# Mutating a minibinder against the putative methyltransferase YcgJ

Target, YcgJ from Eubacteriales: MDVKTYFDKMADTWDEDILPIDEVRRCIVFLSGVKEHTRVLDVACGTGAMFVALQEKNPEHITAIDVSEKMAEIAKNKVKDNPLFDVRCGDFFEIEDEKYDCIMIYNAYPHFTDKEKLAAKVSQLLTPDGRFVVAHGAGKEVINLHHSNVPKEITSQLLSAQEECEYWKKCFNMDILIDTQKFYMLSGTIAL

Starting minibinder: MAFVVRLKLLDDDDDDPPPPDEEDDDGDLVPVKPSKIDDLPFDVDDPDVEIYEEDGVLVLIFD

In silico complex, binder last:
């Protein structure tokens, strides 16, 4: 079963147990430095969990992409008629000739099983001063437990922040490594 | 409900790995060197975040 098919099945019930506002998402966006004039890419955006926290910073623009047609449609409907957002159904790896100031991957990173390919693509799509963010709204043990029922071909174990940052050091100067029981965040800027 | 991040301020002169912090009862303490805080992307004067320092810990509170 591939990522698209799995998340198309999960989409209809995805939001039922999620509160509309979650302070951890505000924390993640604050730590990322998103502000006015920031162009944001929300990778594997799902049903739009980060949209409220991102919008509160009044960035220049938010592009959001998910390979799941059902996830993307739900996310589009949440921001219907809002020109701040461009929600796409598509493959992140097929984006070309676009640049972003912040690329954010929230609650989705384990589903990108080729981490070096991911880091290289993120580097390609960032401006020279751009930042990537990999984050989860819970600690890695909780995330790995939730993913124990996900097909093994579409997920991986979330390693410690110190271990996972090794995939990113070729392309990035790492400056945020947070690995607590409450949340998880890796972030860095383009290296020379 | 509030969300709290605690940044344990390390000694800038100490290159050793930080020891396990036995006072980290909630598992939410993040070690950081004070000189590194100025290089981070976030705005410490952001009015939407309550920020204070207590006993060598910088506390960020999100509502």
């Amino acid at each position: 079963m591939d990522v698209k098919t799995y998340f198309d099945k999960m989409a209809d019930t995805w939001d039922e147990d999620i509160l509309p506002i979650d302070e951890v998402r505000r924390c993640i966006v604050f730590l990322s430095g998103v502000k006015e004039h920031t162009r944001v890419l929300d990778v594997a955006c799902g049903t739009g969990a980060m949209f409220v926290a991102l919008q509160e910073k009044n960035p220049e623009h938010i592009t959001a992409i998910d390979v799941s047609e059902k996830m993307a449609e739900i996310a589009k409907n949440k921001v219907k008629d809002n020109p701040l957002f461009d929600v796409r159904c598509g493959d992140f790896f097929e984006i070309e000739d676009e640049k972003y100031d912040c690329i954010m991957i929230y609650n989705a990173y384990p589903h990108f099983t080729d981490k070096e390919k991911l880091a290289a693509k993120v580097s390609q799509l960032l401006t020279p001063d751009g930042r990537f963010v990999v984050a989860h709204g819970a600690g890695k043990e909780v995330i790995n437990l939730h993913h124990s029922n996900v097909p093994k071909e579409i997920t991986s174990q979330l390693l410690s922040a110190q271990e996972e940052c090794e995939y990113w050091k070729k392309c990035f100067n790492m400056d945020i490594l947070i690995d607590t029981q409450k949340f998880y965040m890796l972030s860095g800027t383009i290296a020379l | 409900m509030a969300f709290v991040v605690r940044l344990k301020l390390l000694d800038d002169d100490d290159d050793d790995p930080p020891p396990p912090d036995e006072e980290d009862d909630d598992g939410d303490l993040v070690p950081v060197k004070p000189s590194k805080i100025d290089d981070l992307p976030f705005d410490v004067d952001d009015p939407d975040v309550e920020i204070y320092e207590e006993d060598g810990v910088l506390v960020l509170i999100f509502d």

All structures and outcomes here are computed predictions, untested by experiment.

## Ala2Lys + Phe3Leu + Glu22Gln

Binder Phe3 lay against target Glu23, Val24, Cys27, Lys182 and Phe183, while Ala2 and Glu22 had no stable contacts. The predicted consequence for complex formation was a large gain, and this variant became the parent sequence.

Leu3 kept the same partners, and Lys2 grazed target Glu23. The binder shifted: its Pro17 and Pro18 reached target Cys165, Met174 and Asp175, while its Gly27 and Asp28 released target Gln181 and Lys182. The smaller leucine may have allowed better seating, though no mutation was tested alone.

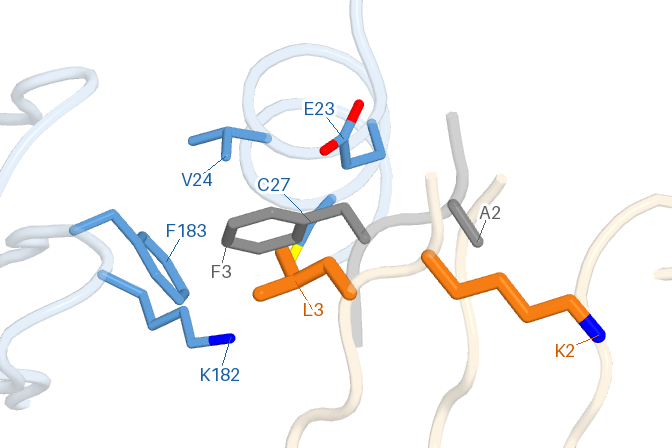
Phe3Leu and Ala2Lys beside target Glu23, Val24, Cys27, Lys182 and Phe183, with old side chains gray, new ones orange and target residues blue. Dashes in these pictures mark polar contacts in a single prediction; the text counts only contacts that most of the models share.

## Pro18Glu + Ile37Lys

Binder Pro18 rested on target Asp175 and Leu177 and hydrogen-bonded through its backbone to Gln162; Ile37 had no regular partner. Predicted affinity was compromised.

Neither new residue engaged the target, and binder Pro17 and Pro20 lost contacts, despite a new salt bridge from binder Asp16 to target Lys169. Proline's rigid ring probably helped hold this loop in shape.

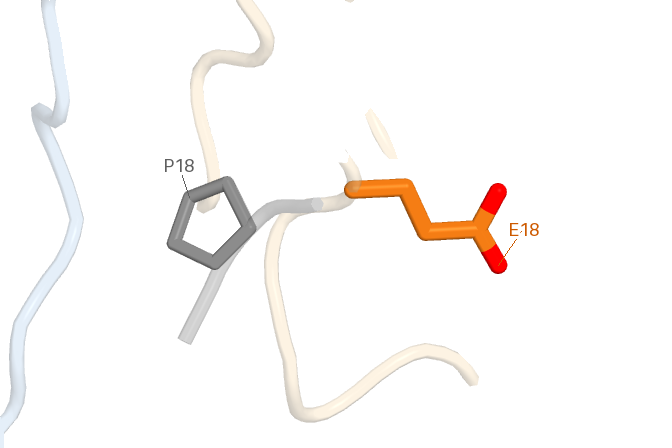
Pro18Glu, with the old binder overlaid on the new pose and no target residue near enough to draw.

## Asp21Gln + Asp46Trp

Binder Asp21 hydrogen-bonded to the backbone of target Asp179, while Asp46 touched target Phe30 and formed a salt bridge with Lys57. The model indicated a severe impairment of binding.

The variant could not be placed reliably. Tryptophan cannot form that salt bridge and may have crowded the site, although Gln21 could also have been responsible.

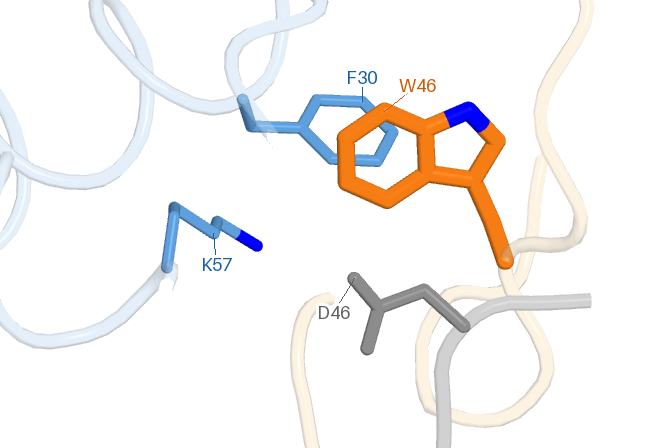
Asp46Trp beside target Phe30 and Lys57.

## Pro18Glu + Ile51Thr

Binder Pro18 held target Gln162, Asp175 and Leu177, and Ile51 leaned on target Phe30. The change was predicted to hurt binding.

Both positions lost contact. Binder Asp16 again paired with target Lys169, while binder Pro17, Pro20 and Asp21 lost interactions. A second setback with Glu18 pointed toward the proline's importance, though the smaller, polar Thr51 may have contributed.

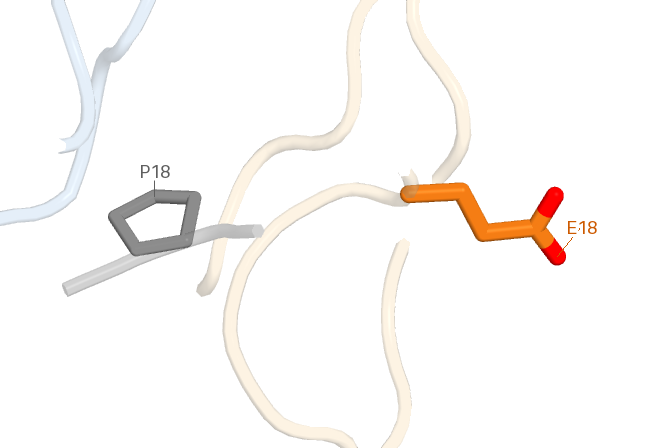
Pro18Glu in this variant's pose, with the old binder superimposed and no target residue within drawing range.

## Pro18Phe + Val30Leu

Binder Pro18 sat against target Asp175 and Leu177, and Val30 against target Ile178. Placed in the parent sequence, these mutations shifted predicted binding very unfavorably.

Phe18 touched target Met174 and Leu177 but lacked the hydrogen bond to Gln162, and Leu30 added target Thr180. Binder Pro17 lost target Cys165 and Met174, and Leu3 lost target Phe183. A greasy side chain apparently could not replace proline's geometry.

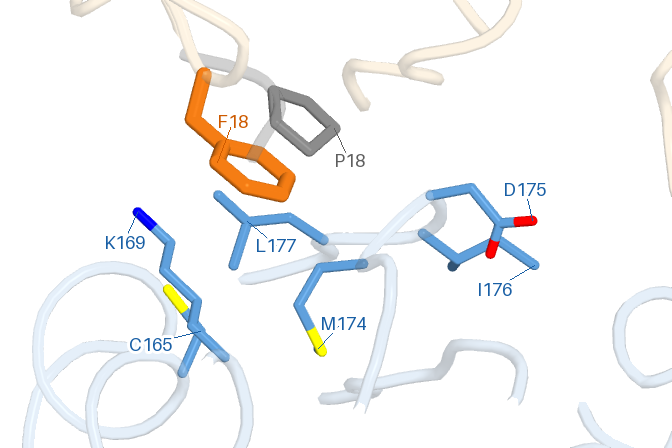
Pro18Phe near target Cys165, Lys169, Met174, Asp175, Ile176 and Leu177.

## Lys33Asn + Asp63Tyr

Binder Lys33 shared a backbone hydrogen bond with target Asp175, and Asp63 brushed target Glu23 and Arg26. For this binder, the pair was expected to hinder binding.

Asn33 preserved the bond and Tyr63's backbone bonded to target Arg26, but binder Pro17, Pro18 and Asp21 lost contacts. Removing a positive charge beside the target's aspartate may have mattered.

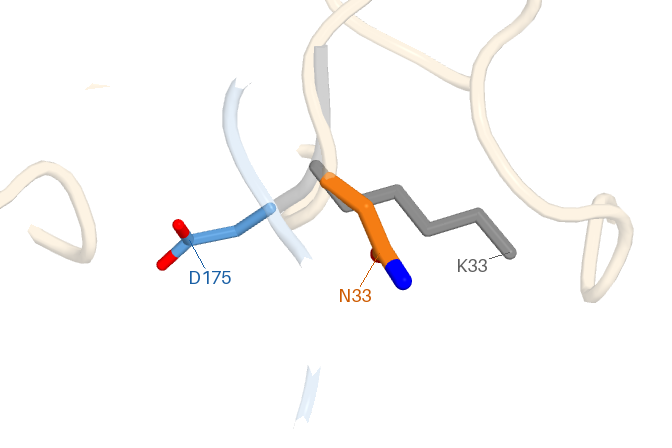
Lys33Asn beside target Asp175.

## Leu3Ser + Lys33Leu + Phe42Arg

Binder Leu3 occupied the site around target Val24 and Cys27, Lys33 paired with target Asp175, and Phe42 covered target Phe30 and Leu31. The computed result was a large loss in complex formation.

No dependable binding arrangement emerged. Serine and arginine plausibly undid hydrophobic packing at separate sites, but their effects could not be separated from that of Leu33.

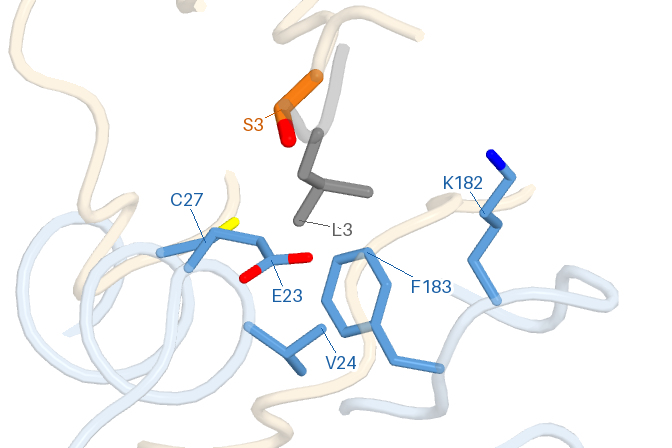
Leu3Ser, superimposed on the earlier design's pose, near target Glu23, Val24, Cys27, Lys182 and Phe183.

## Lys33Leu + Leu60Lys

Binder Lys33 adjoined target Asp175, and Leu60 nestled against target Phe30. Modelled affinity was badly compromised.

The variant's position on the target was uncertain. Lys60 brought charge to an aromatic contact, while Leu33 removed charge beside an acidic residue; either could have been costly.

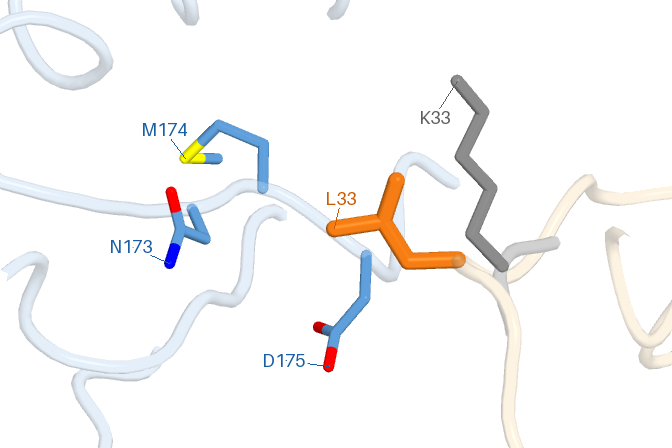
Lys33Leu, overlaid on the earlier design's pose, near target Asn173, Met174 and Asp175.

## Phe42Tyr + Asp43Ser + Phe62Arg

Binder Phe42 contacted target Phe30 and Leu31, Asp43 skimmed target Phe30, and Phe62 lay across target Glu23, Arg26, Cys27 and Phe30. A major impairment of binding was predicted.

The model found no convincing complex. Arg62 would put a positive charge near target Arg26, and Tyr42 a hydroxyl against a nonpolar surface, both plausible liabilities.

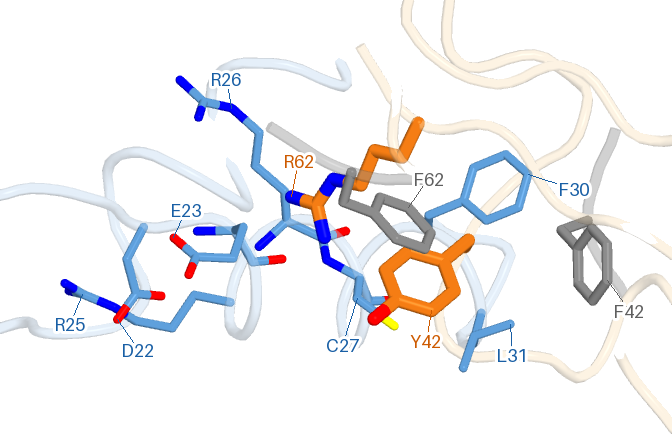
Phe62Arg and Phe42Tyr, laid onto the earlier design's pose, near target Glu23, Arg26, Cys27, Phe30 and Leu31.

## Met1Gly + Val30Ile

Binder Met1 touched target Glu23, and Val30 touched target Ile178. The change was predicted to help binding, giving a new parent sequence.

Gly1 only grazed target Glu23, while Ile30 reached both Ile178 and Thr180. Leu30 had reached them too, in a variant that fared badly, so contact alone did not explain the gain. Isoleucine's strand-favoring branching may have helped, as may the removal of methionine.

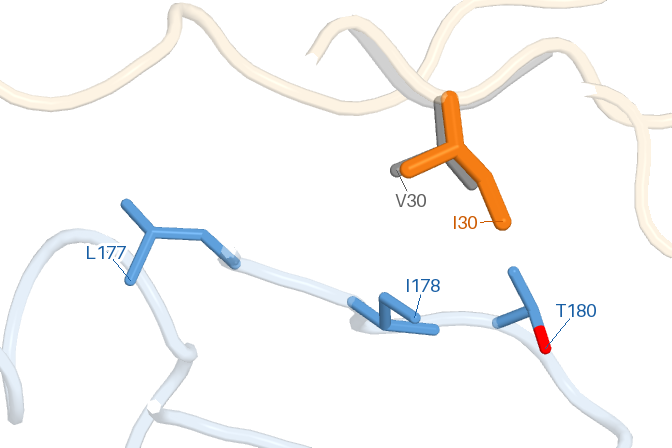
Val30Ile beside target Leu177, Ile178 and Thr180.

## Pro31Ala + Ile37Phe

Neither binder Pro31 nor Ile37 had a persistent target contact. In the parent sequence, these mutations moved predicted binding unfavorably.

Ala31 lightly touched target Leu177, and Phe37 found no partner. The contacts did not explain the decline; an effect on the binder's own shape was possible.

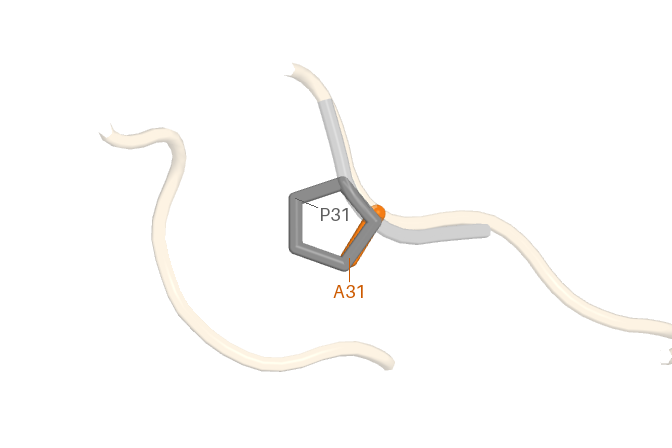
Pro31Ala, with no target residue close enough to show.

## Gly1Ser + Pro34Ala

Binder Gly1 brushed target Glu23, and Pro34 made no lasting contact. For this binder, the pair was expected to help binding, and the variant became the parent sequence.

Ser1 remained marginal and Ala34 stayed off the interface, leaving the gain unexplained by contacts. Removing proline might have relaxed the backbone next to binder Lys33.

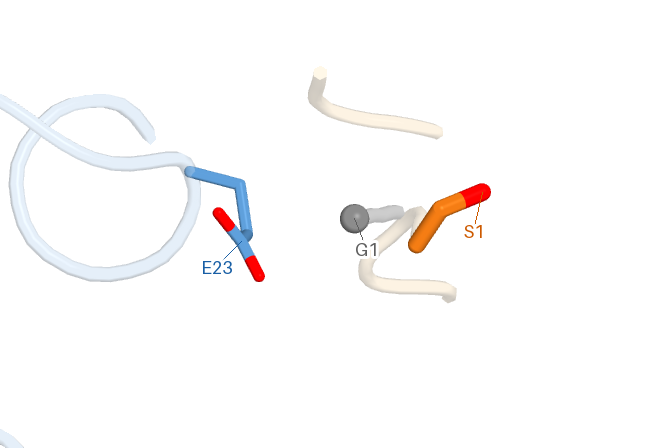
Gly1Ser beside target Glu23.

## Leu3Ile + Asp28Ala

Binder Leu3 contacted target Glu23, Val24, Cys27 and Lys182, and Asp28 rested on target Thr180. The predicted effect on complex formation was a large loss.

Ile3 kept those partners, but Ala28 lost its contact, binder Pro17 left target Cys165 and Met174, and Pro18 lost its bond to target Gln162. Different branching at position 3 or the shorter residue at 28 may have disturbed the seating.

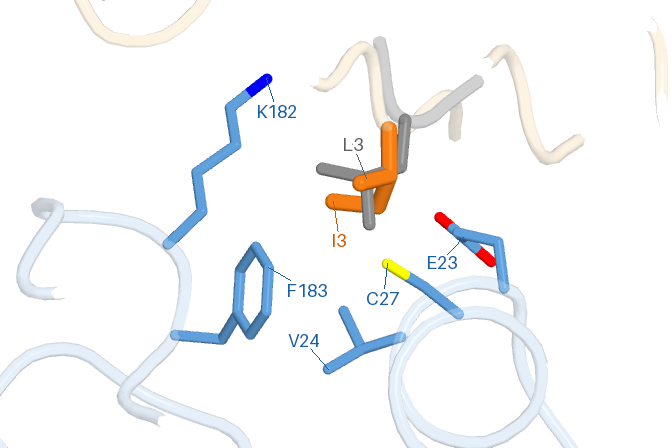
Leu3Ile near target Glu23, Val24, Cys27, Lys182 and Phe183.

## Ser1Gly + Asp28Glu + Pro31Ala

Binder Asp28 met target Thr180, while Ser1 and Pro31 grazed target Glu23 and Leu177, respectively. Computed affinity was compromised.

Glu28 retained its partner, Gly1 stayed marginal, and Ala31 brushed target Asp175. Binder Leu3 and Asp21 gained contacts with target Phe183 and Asp179, but Pro17 lost target Met174. The cause was unclear, although both variants carrying Ala31 had declined.

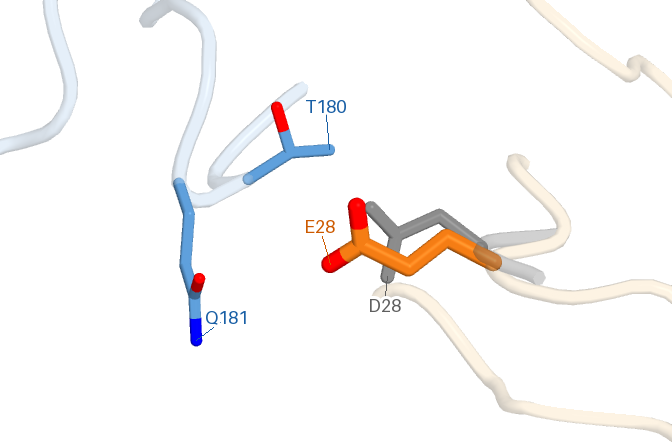
Asp28Glu beside target Thr180 and Gln181.

## Leu7Val + Pro17Phe

Binder Leu7 skimmed target Leu31, and Pro17 sat against target Cys165, Lys169 and Met174. The model suggested impaired binding.

Val7 lost contact. Phe17 spread across target Met174 through Leu177 and took over the backbone bond to Gln162, while binder Pro18 lost its partners. Binder Val32 and Pro41 gained target Ile176. The bulky ring seemingly displaced its neighbor, rearranging the loop.

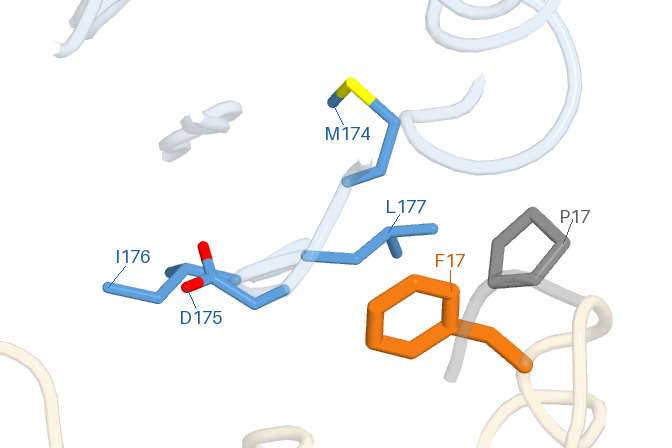
Pro17Phe near target Met174, Asp175, Ile176 and Leu177, with the old binder overlaid on the new pose.

## What the predictions favor against YcgJ

The best design came from the Gly1Ser + Pro34Ala variant and was predicted to bind far better than the start, with a confidently modelled interface. Overall, it carried Met1Ser + Ala2Lys + Phe3Leu + Glu22Gln + Val30Ile + Pro34Ala.

Final sequence: SKLVVRLKLLDDDDDDPPPPDQEDDDGDLIPVKASKIDDLPFDVDDPDVEIYEEDGVLVLIFD

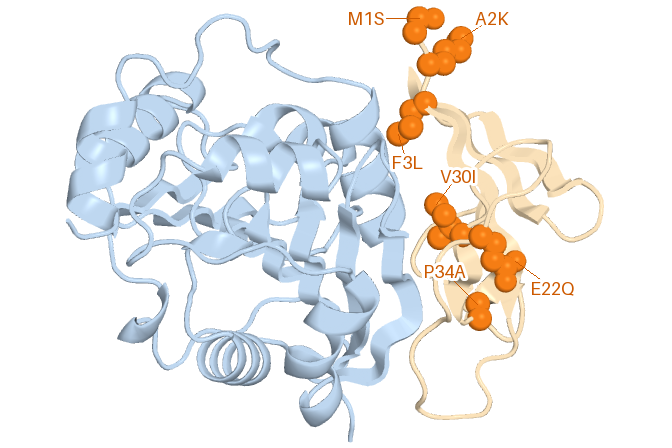
The whole final complex, with the target pale blue, the binder pale orange and side chains differing from the start as orange spheres.

Because mutations always came in groups, individual preferences remain inferences. The predictions favored a hydrophobic cluster of binder Phe42, Val49, Ile51, Leu60 and Phe62 around target Phe30, with Asp46 pairing with target Lys57. Nearby, they favored leucine at binder position 3, against target Val24 and Cys27, with Val5 on target Phe183.

Along target residues 174 to 180, they favored rigid prolines at binder positions 17 and 18, aspartates at 21 and 28, isoleucine at 30, proline at 31, and lysine at 33, whose backbone bonded to target Asp175.

They disfavored charged or polar replacements in the hydrophobic sites, loss of the salt bridge to target Lys57, and bulky or acidic substitutes for the contacting loop prolines, even when these created new contacts.